# Editing a minibinder against a polyketide cyclase

The binding site on this polyketide cyclase from Pseudonocardiaceae mixes leucines, phenylalanines and prolines with acidic and amide side chains. A binder must cover the greasy surface while leaving the polar groups either in water or paired with suitable partners. Here a 66-residue minibinder is edited against that site. All structures and changes in binding described here are computational predictions, not experimental observations.

Target sequence: MALSPKYSVYHSAVLDADPDEVWAKVRDMMVLLDIVFGEGIENAHWTHGGSAKKVPSTFEFTLLPNHDLAREEVVGRSETDRSLTYRSVAQVLFIVDYVATYRVRPVTNEPGRSFIDWEREFRVVPGAPAGFLDDLEALFAQEIASVKGHFAA

Starting binder: SRRGRPLTPDQRALVDQLDRRLKAAADAAGTPEGRRQARATYAWTAFVLVVFGVPDPERVLERAIA

A model of the two together, with the target as the first chain:
């Protein structure tokens, strides 16, 4: 069975914090993983001498409850643009060729608020469960909602 | 911990959808390919339930395979 076509997805939200406040948190992938997945993952950590400051940096975490391993890499970060690009190093669940970028921008007519956008590309391997793509779309929408909720207080 | 709390309407809709999907996967598990698909569906559903904060996700999974 062949791999799927490449999927491209996009999600965005307005956040109730200024861009520097948001970026101070989400520039660190370990913080972002906690915000978006919380109890759904464990043991998120940098590997092979990586860190929140170093590019490139590899990291790993396990998806609960089955302890599926995710191995990924931050491949680009711009402090000026408040953007970060990361990719999968190996298959994660039923996903391969995953690359994603998120960026935090000011909302120029609403000082103290930010706009985050998050784009992803990936392919799905044969054997993915029925409804997997629909569930992924819902998951990605929930991830943006979780970021929004984190800064709503 | 969300153990024992009632489901929100959105969580209820998600649980109902996943429950139907789990039962369909189990009904189709008469072949090795069908069994692989059923296991994949079960594993993925478990993760989705956890990430969406559904209380007592193991209860949803147990009900679907009972």
């Amino acid at each position: 069975m062949a791999l799927s076509p490449k999927y491209s997805v996009y999600h965005s939200a307005v956040l109730d914090a200024d861009p520097d406040e948001v970026w101070a948190k989400v520039r660190d992938m370990m913080v972002l993983l906690d915000i978006v997945f919380g109890e759904g993952i464990e043991n998120a950590h940098w590997t092979h001498g990586g860190s929140a400051k170093k590019v490139p940096s590899t990291f790993e975490f396990t998806l609960l409850p089955n302890h599926d391993l995710a191995r990924e890499e931050v491949v680009g970060r711009s402090e000026t643009d408040r953007s970060l690009t990361y990719r999968s190093v190996a298959q994660v669940l039923f996903i391969v060729d995953y690359v994603a970028t998120y960026r935090v921008r000011p909302v120029t007519n609403e000082p103290g608020r930010s706009f985050i956008d998050w784009e992803r590309e990936f392919r799905v391997v044969p054997g993915a469960p029925a409804g997997f793509l629909d569930d992924l779309e819902a998951l990605f929408a929930q991830e943006i909602a979780s970021v929004k909720g984190h800064f709503a207080a | 911990s969300r153990r024992g709390r009632p489901l929100t309407p959105d969580q209820r809709a998600l649980v109902d959808q996943l429950d139907r999907r789990l039962k369909a996967a189990a009904d189709a598990a008469g072949t090795p390919e069908g069994r692989r698909q059923a296991r994949a569906t079960y594993a993925w559903t478990a993760f989705v339930l956890v990430v969406f904060g559904v209380p007592d996700p193991e209860r949803v999974l147990e009900r679907a395979i009972a």

Initially, the binder's second helix lays A40, W44, A46, F47, V51 and F52 against the target, while R21 on its first helix pairs with target D135. Each mutant is made from and compared with the reference, the best design so far. Edited positions always belong to the binder.

## A to N at position 46, F to A at position 47, F to Y at position 52

Predicted affinity is lower, and the mutant cannot be placed reliably. In the reference, A46 meets target P65, F47 covers target F37 and L63, and F52 rests on target A138, L139 and Q142. Removing a ring and adding polar groups probably makes this face a poorer match.

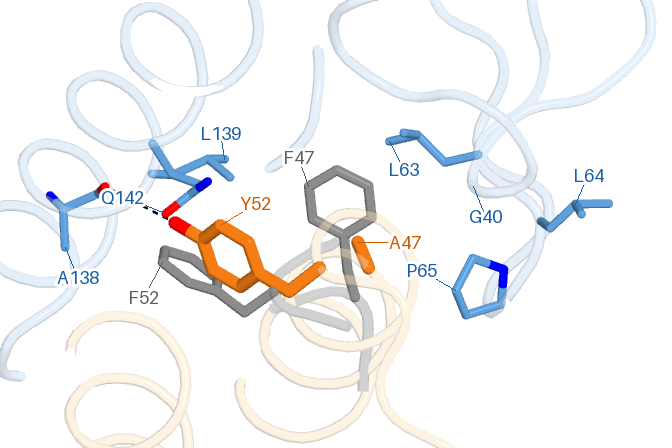
F to Y at position 52 and F to A at position 47 near target L63, P65 and L139, with old side chains gray, new ones orange and target residues blue. Each close-up shows one of several predicted models, with close polar atoms joined by dashes; the discussion ignores those that don't recur across predictions.

## L to P at position 18, F to Y at position 47

This mutant comes out behind in the prediction, with no dependable binding arrangement. L18 only grazes target D135, but proline could disrupt the first helix. Tyrosine also brings a hydroxyl toward nonpolar target F37 and L63, so either edit could be responsible.

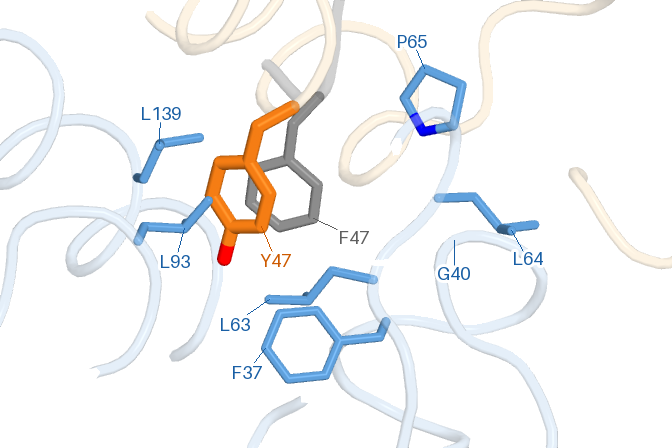
F to Y at position 47 near target F37, L63 and L93.

## W to N at position 44

The edit is predicted to diminish binding. The tryptophan spans target L93, P129, F132 and L136 and hydrogen-bonds to target D135. Asparagine is much smaller and more polar, and the mutant's placement becomes uncertain, suggesting that the broad indole ring anchors the helix.

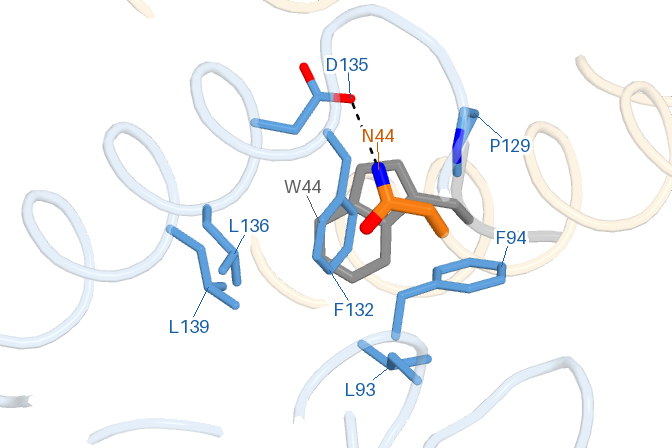
W to N at position 44 among target L93, F132 and L136.

## R to K at position 21, W to N at position 44, F to S at position 52

The calculation disfavors this combination and yields no trustworthy complex. Lysine keeps the charge that pairs with target D135, but two aromatic side chains on the second helix become small and polar. The edit at position 44 is already unfavorable alone, so the others cannot be judged.

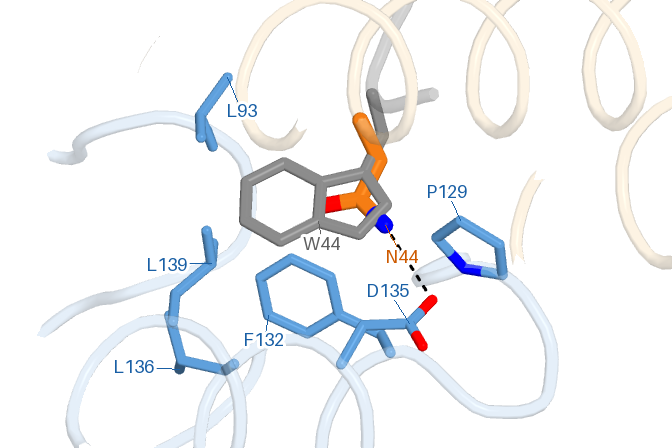
W to N at position 44 near target P129, F132 and D135.

## A to G at position 40, F to A at position 47, F to R at position 52

Predicted affinity falls, and the binder's position is unresolved. Glycine removes the methyl group lying against target F94 and P129, alanine removes the ring on target F37 and L63, and arginine introduces charge near target L139. Each plausibly erodes nonpolar packing.

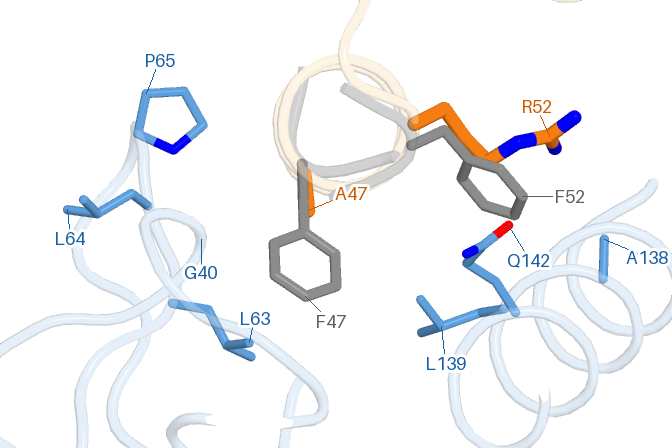
F to A at position 47 and F to R at position 52 near target L63 and L139.

## R to E at position 21

Predicted affinity is lower. The arginine lies against target G131 and forms a salt bridge with target D135, which glutamate would be expected to repel. That explanation rests on the reference, since the mutant has no reliable placement.

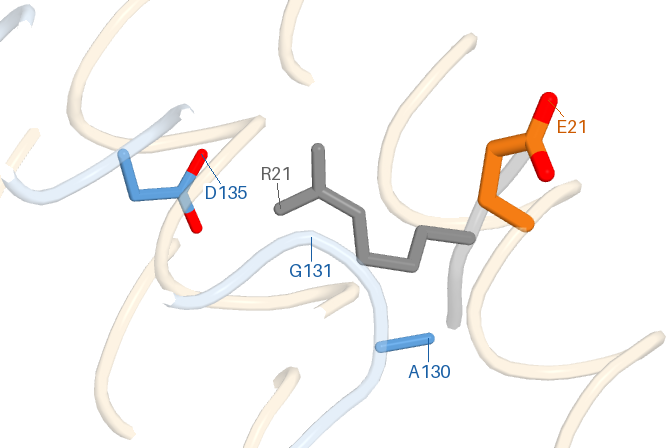
R to E at position 21, overlaid on the reference pose, near target G131 and D135.

## L to A at position 18, F to L at position 47

The pair is disfavored by the calculation, which leaves the docking uncertain. Both side chains stay nonpolar but shrink. Leucine may cover target F37 and L63 less well than a ring, or alanine may give the first helix less support beside target D135.

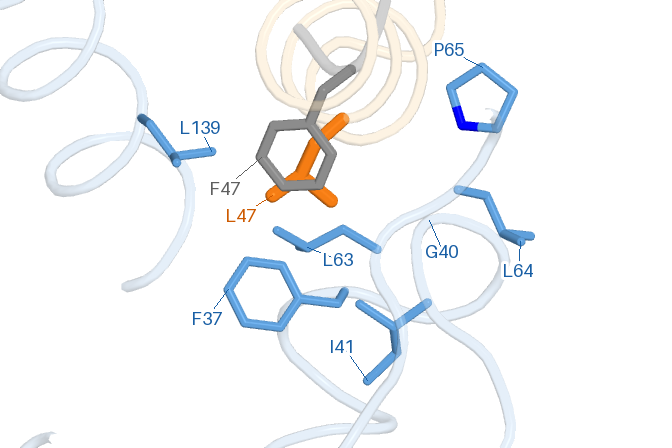
F to L at position 47 near target F37 and L63.

## Q to R at position 17, A to E at position 43, R to E at position 59

Predicted affinity rises sharply, and this mutant becomes the reference. Where Q17 has no lasting contact, R17 forms a salt bridge from the first helix to target D135. E43 keeps the backbone hydrogen bond to target N66, and position 59, on the third helix, makes no steady contact in either form. Binder F47 also gains target L93. The new charge pair is an attractive explanation, but no edit is tested alone.

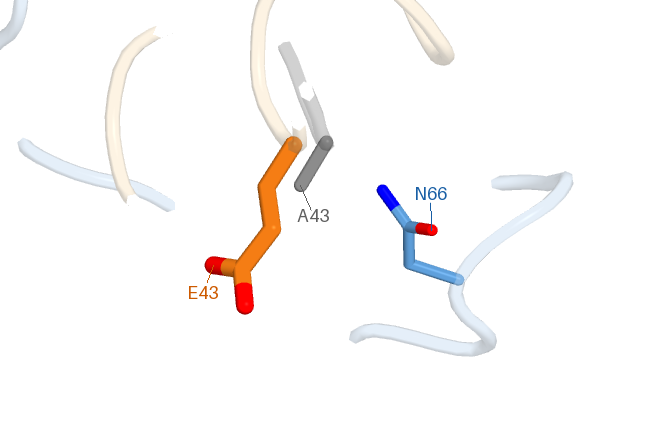
A to E at position 43 beside target N66.

## R to L at position 17, R to Y at position 21, F to L at position 52

This mutant comes out far behind in the prediction and lacks a well-defined complex. Both arginines that pair with target D135 disappear, as does the ring on target A138, L139 and Q142. Losing charge pairing and packing together may account for the size of the drop.

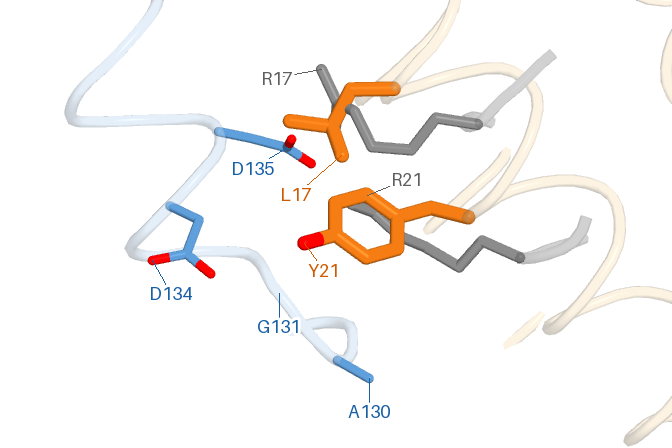
R to Y at position 21 and R to L at position 17 near target G131 and D135.

## V to A at position 51

The edit is predicted to boost binding and is carried forward. Valine's contact with target L139 gives way to a backbone hydrogen bond with target Q142. Binder V48 now meets target D135, while binder R17 loses its salt bridge and binder W44 loses target L136. The smaller side chain may let the second helix settle differently.

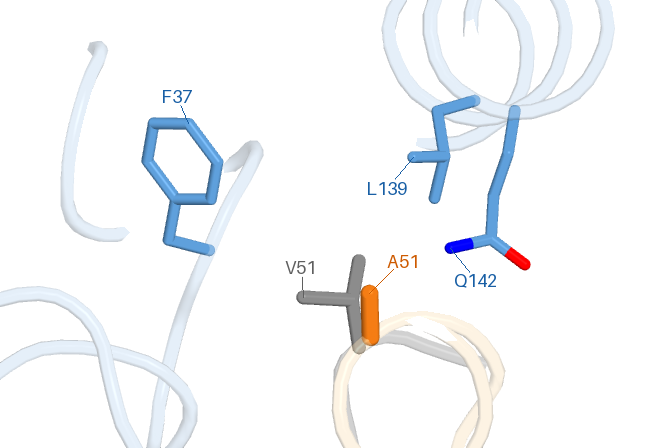
V to A at position 51 near target F37, L139 and Q142.

## E to K at position 43, A to L at position 46, F to L at position 52

Predicted affinity is far lower, and the binder docks differently. Position 43 leaves target N66 for Q142, position 52 leaves target A138, L139 and Q142 to brush N66, and L46 has no stable partner. The charge reversal and altered shapes apparently do not, together, suit the earlier arrangement.

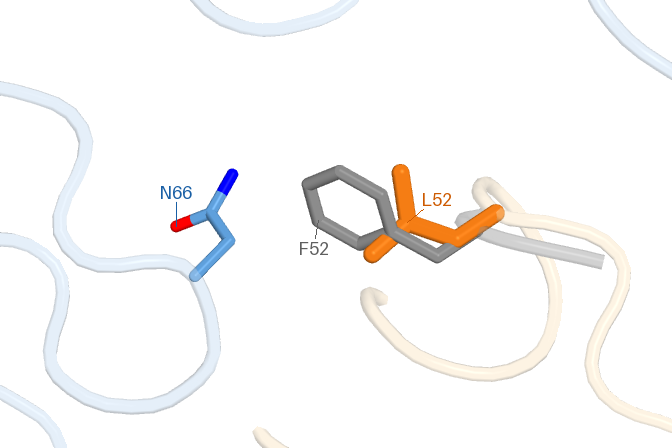
F to L at position 52 near target N66, with the old binder overlaid on the new pose.

## R to Y at position 21, Q to M at position 37, F to I at position 52

The calculation disfavors these edits. Y21 still lies on target A130 and G131 but cannot form the salt bridge to target D135. I52 retains target Q142 but loses A138 and L139, while M37 settles against target G127. Gains along the first helix, including a restored salt bridge from binder R17, evidently do not compensate.

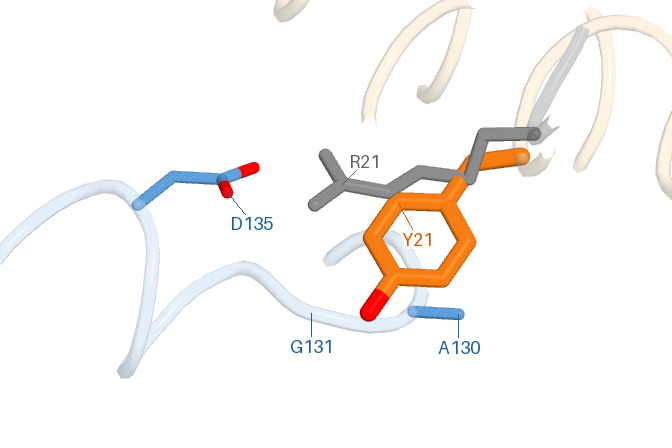
R to Y at position 21 beside target A130, G131 and D135.

## Q to E at position 37, V to T at position 48, F to K at position 52

Predicted affinity falls. E37 loses glutamine's light contact with the target loop from G127 to A130, and T48 only skims target D135, where valine sits firmly. K52 keeps target L139 and hydrogen-bonds to target Q142, but loses A138. The new bond may be worth less than the packing surrendered.

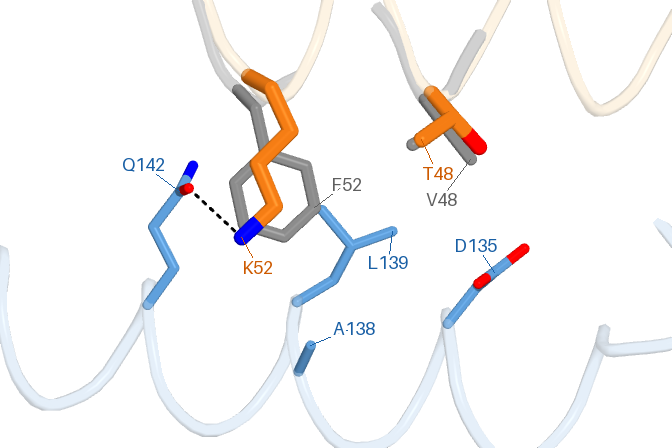
F to K at position 52 and V to T at position 48 near target D135, L139 and Q142.

## D to L at position 19

Predicted affinity is higher, making this the new reference. Neither residue at this first-helix position steadily touches the target, so direct contacts do not explain the result. Leucine favors helices more than aspartate does and may act indirectly. Binder S1, R2 and Q11 gain contacts with target E39, I35 and Q142, respectively, while others lapse, including the hydrogen bond from binder W44 to target D135.

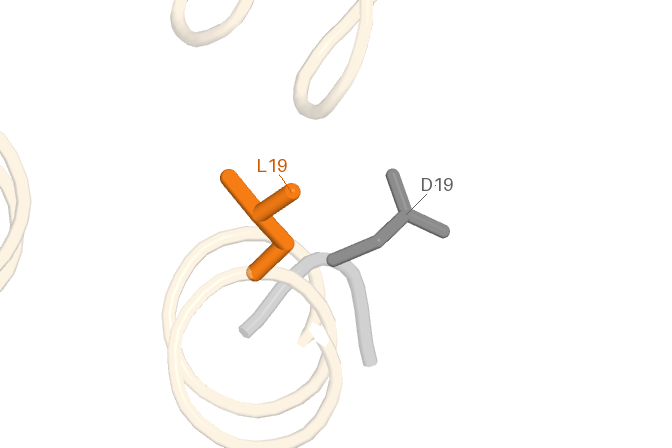
D to L at position 19, with no target residue close enough to draw.

## Q to I at position 37, A to V at position 51

The mutant comes out ahead in the prediction, and both edits are kept. I37 gives up hydrogen bonds to the backbone of target G127 and A128, while the restored valine presses against target F37, which alanine only grazes. Binder L14, R21 and T41 gain packing on target L139, D135 and P129, respectively. Since alanine is favored earlier, either the preference at position 51 depends on context or isoleucine outweighs a cost of valine.

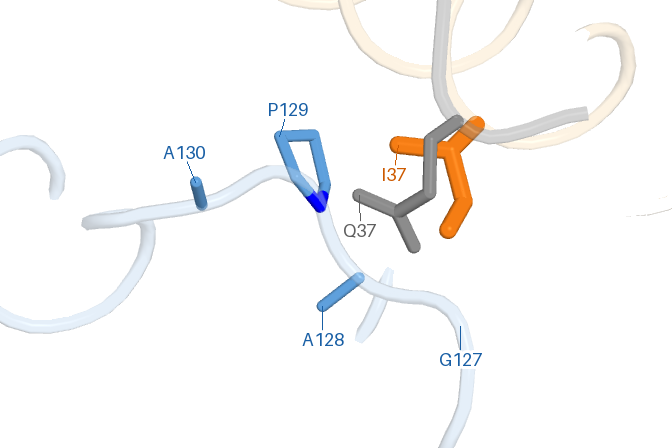
Q to I at position 37 beside target G127 to A130.

## R to E at position 2, A to L at position 46, F to Y at position 47

Predicted affinity falls steeply. In the binder's N-terminal loop, E2 loses arginine's hydrogen bonds to target S146 and the backbone of target I35. L46 still meets target P65, but Y47 trades target F37 and L93 for P65 while keeping L63. Both the released loop and the altered ring contacts could contribute.

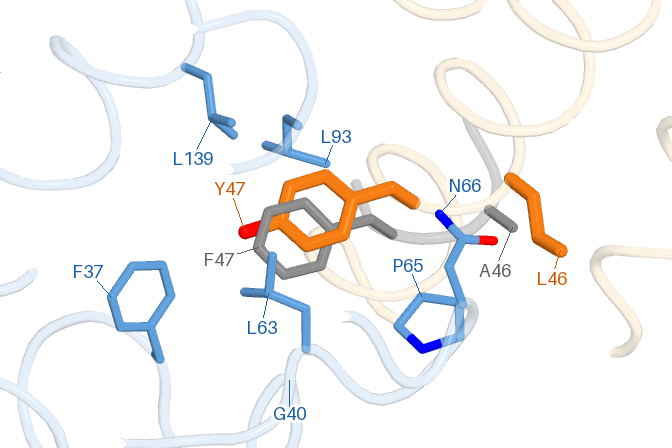
F to Y at position 47 and A to L at position 46 near target F37, L63 and P65.

## L to S at position 18

This edit is predicted to diminish binding greatly. Serine replaces leucine's packing against target D135 with a hydrogen bond, and further hydrogen bonds appear elsewhere. However, binder L14 and R21 lose packing on target L139 and D135, and binder R2 loses its bond to target I35. Leucine's bulk probably helps seat the first helix.

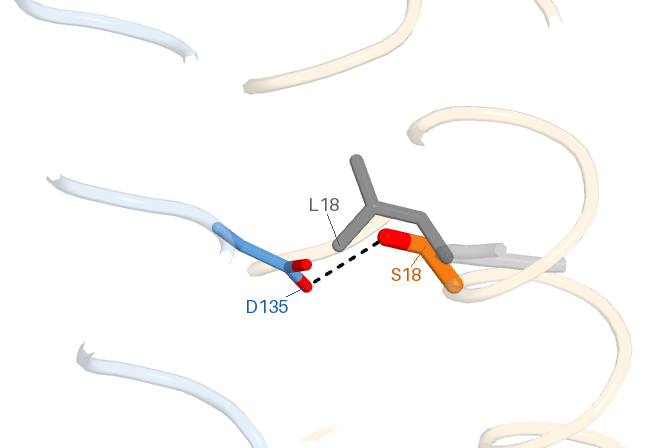
L to S at position 18 beside target D135.

## The final design and what the target wants

The best design combines Q to R at position 17, D to L at position 19, Q to I at position 37, A to E at position 43 and R to E at position 59. Its predicted affinity is far higher than the starting binder's, and its interface is modelled with confidence.

Final binder: SRRGRPLTPDQRALVDRLLRRLKAAADAAGTPEGRRIARATYEWTAFVLVVFGVPDPEEVLERAIA

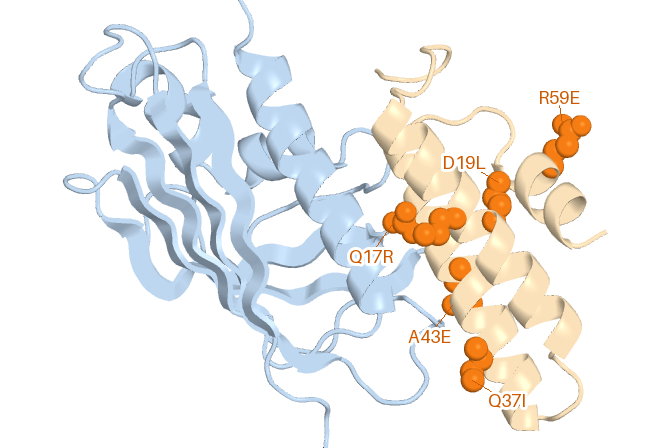
The final complex, with the target pale blue, the binder pale orange and side chains that differ from the start as orange spheres.

The predictions favor an aromatic face on the binder's second helix: W44 across target L93, P129, F132 and L136, F47 on target F37, L63 and L93, and F52 on target L139 and Q142. Only W44 is tested alone, but every mutant replacing either phenylalanine is disfavored. Alanines at binder positions 40 and 46 flank these rings, and position 51 accepts alanine or valine.

On the first helix, the predictions favor arginine at position 21 facing target D135, nonpolar bulk at 18, and leucine at 19 despite its lack of steady target contact. Binder R2, R17, I37 and E43 belong to the favored design, though their separate contributions are unknown. The calculations argue against negative charge at position 21, shrinking the aromatic side chains, and trading nonpolar packing for small polar groups, even when new hydrogen bonds result.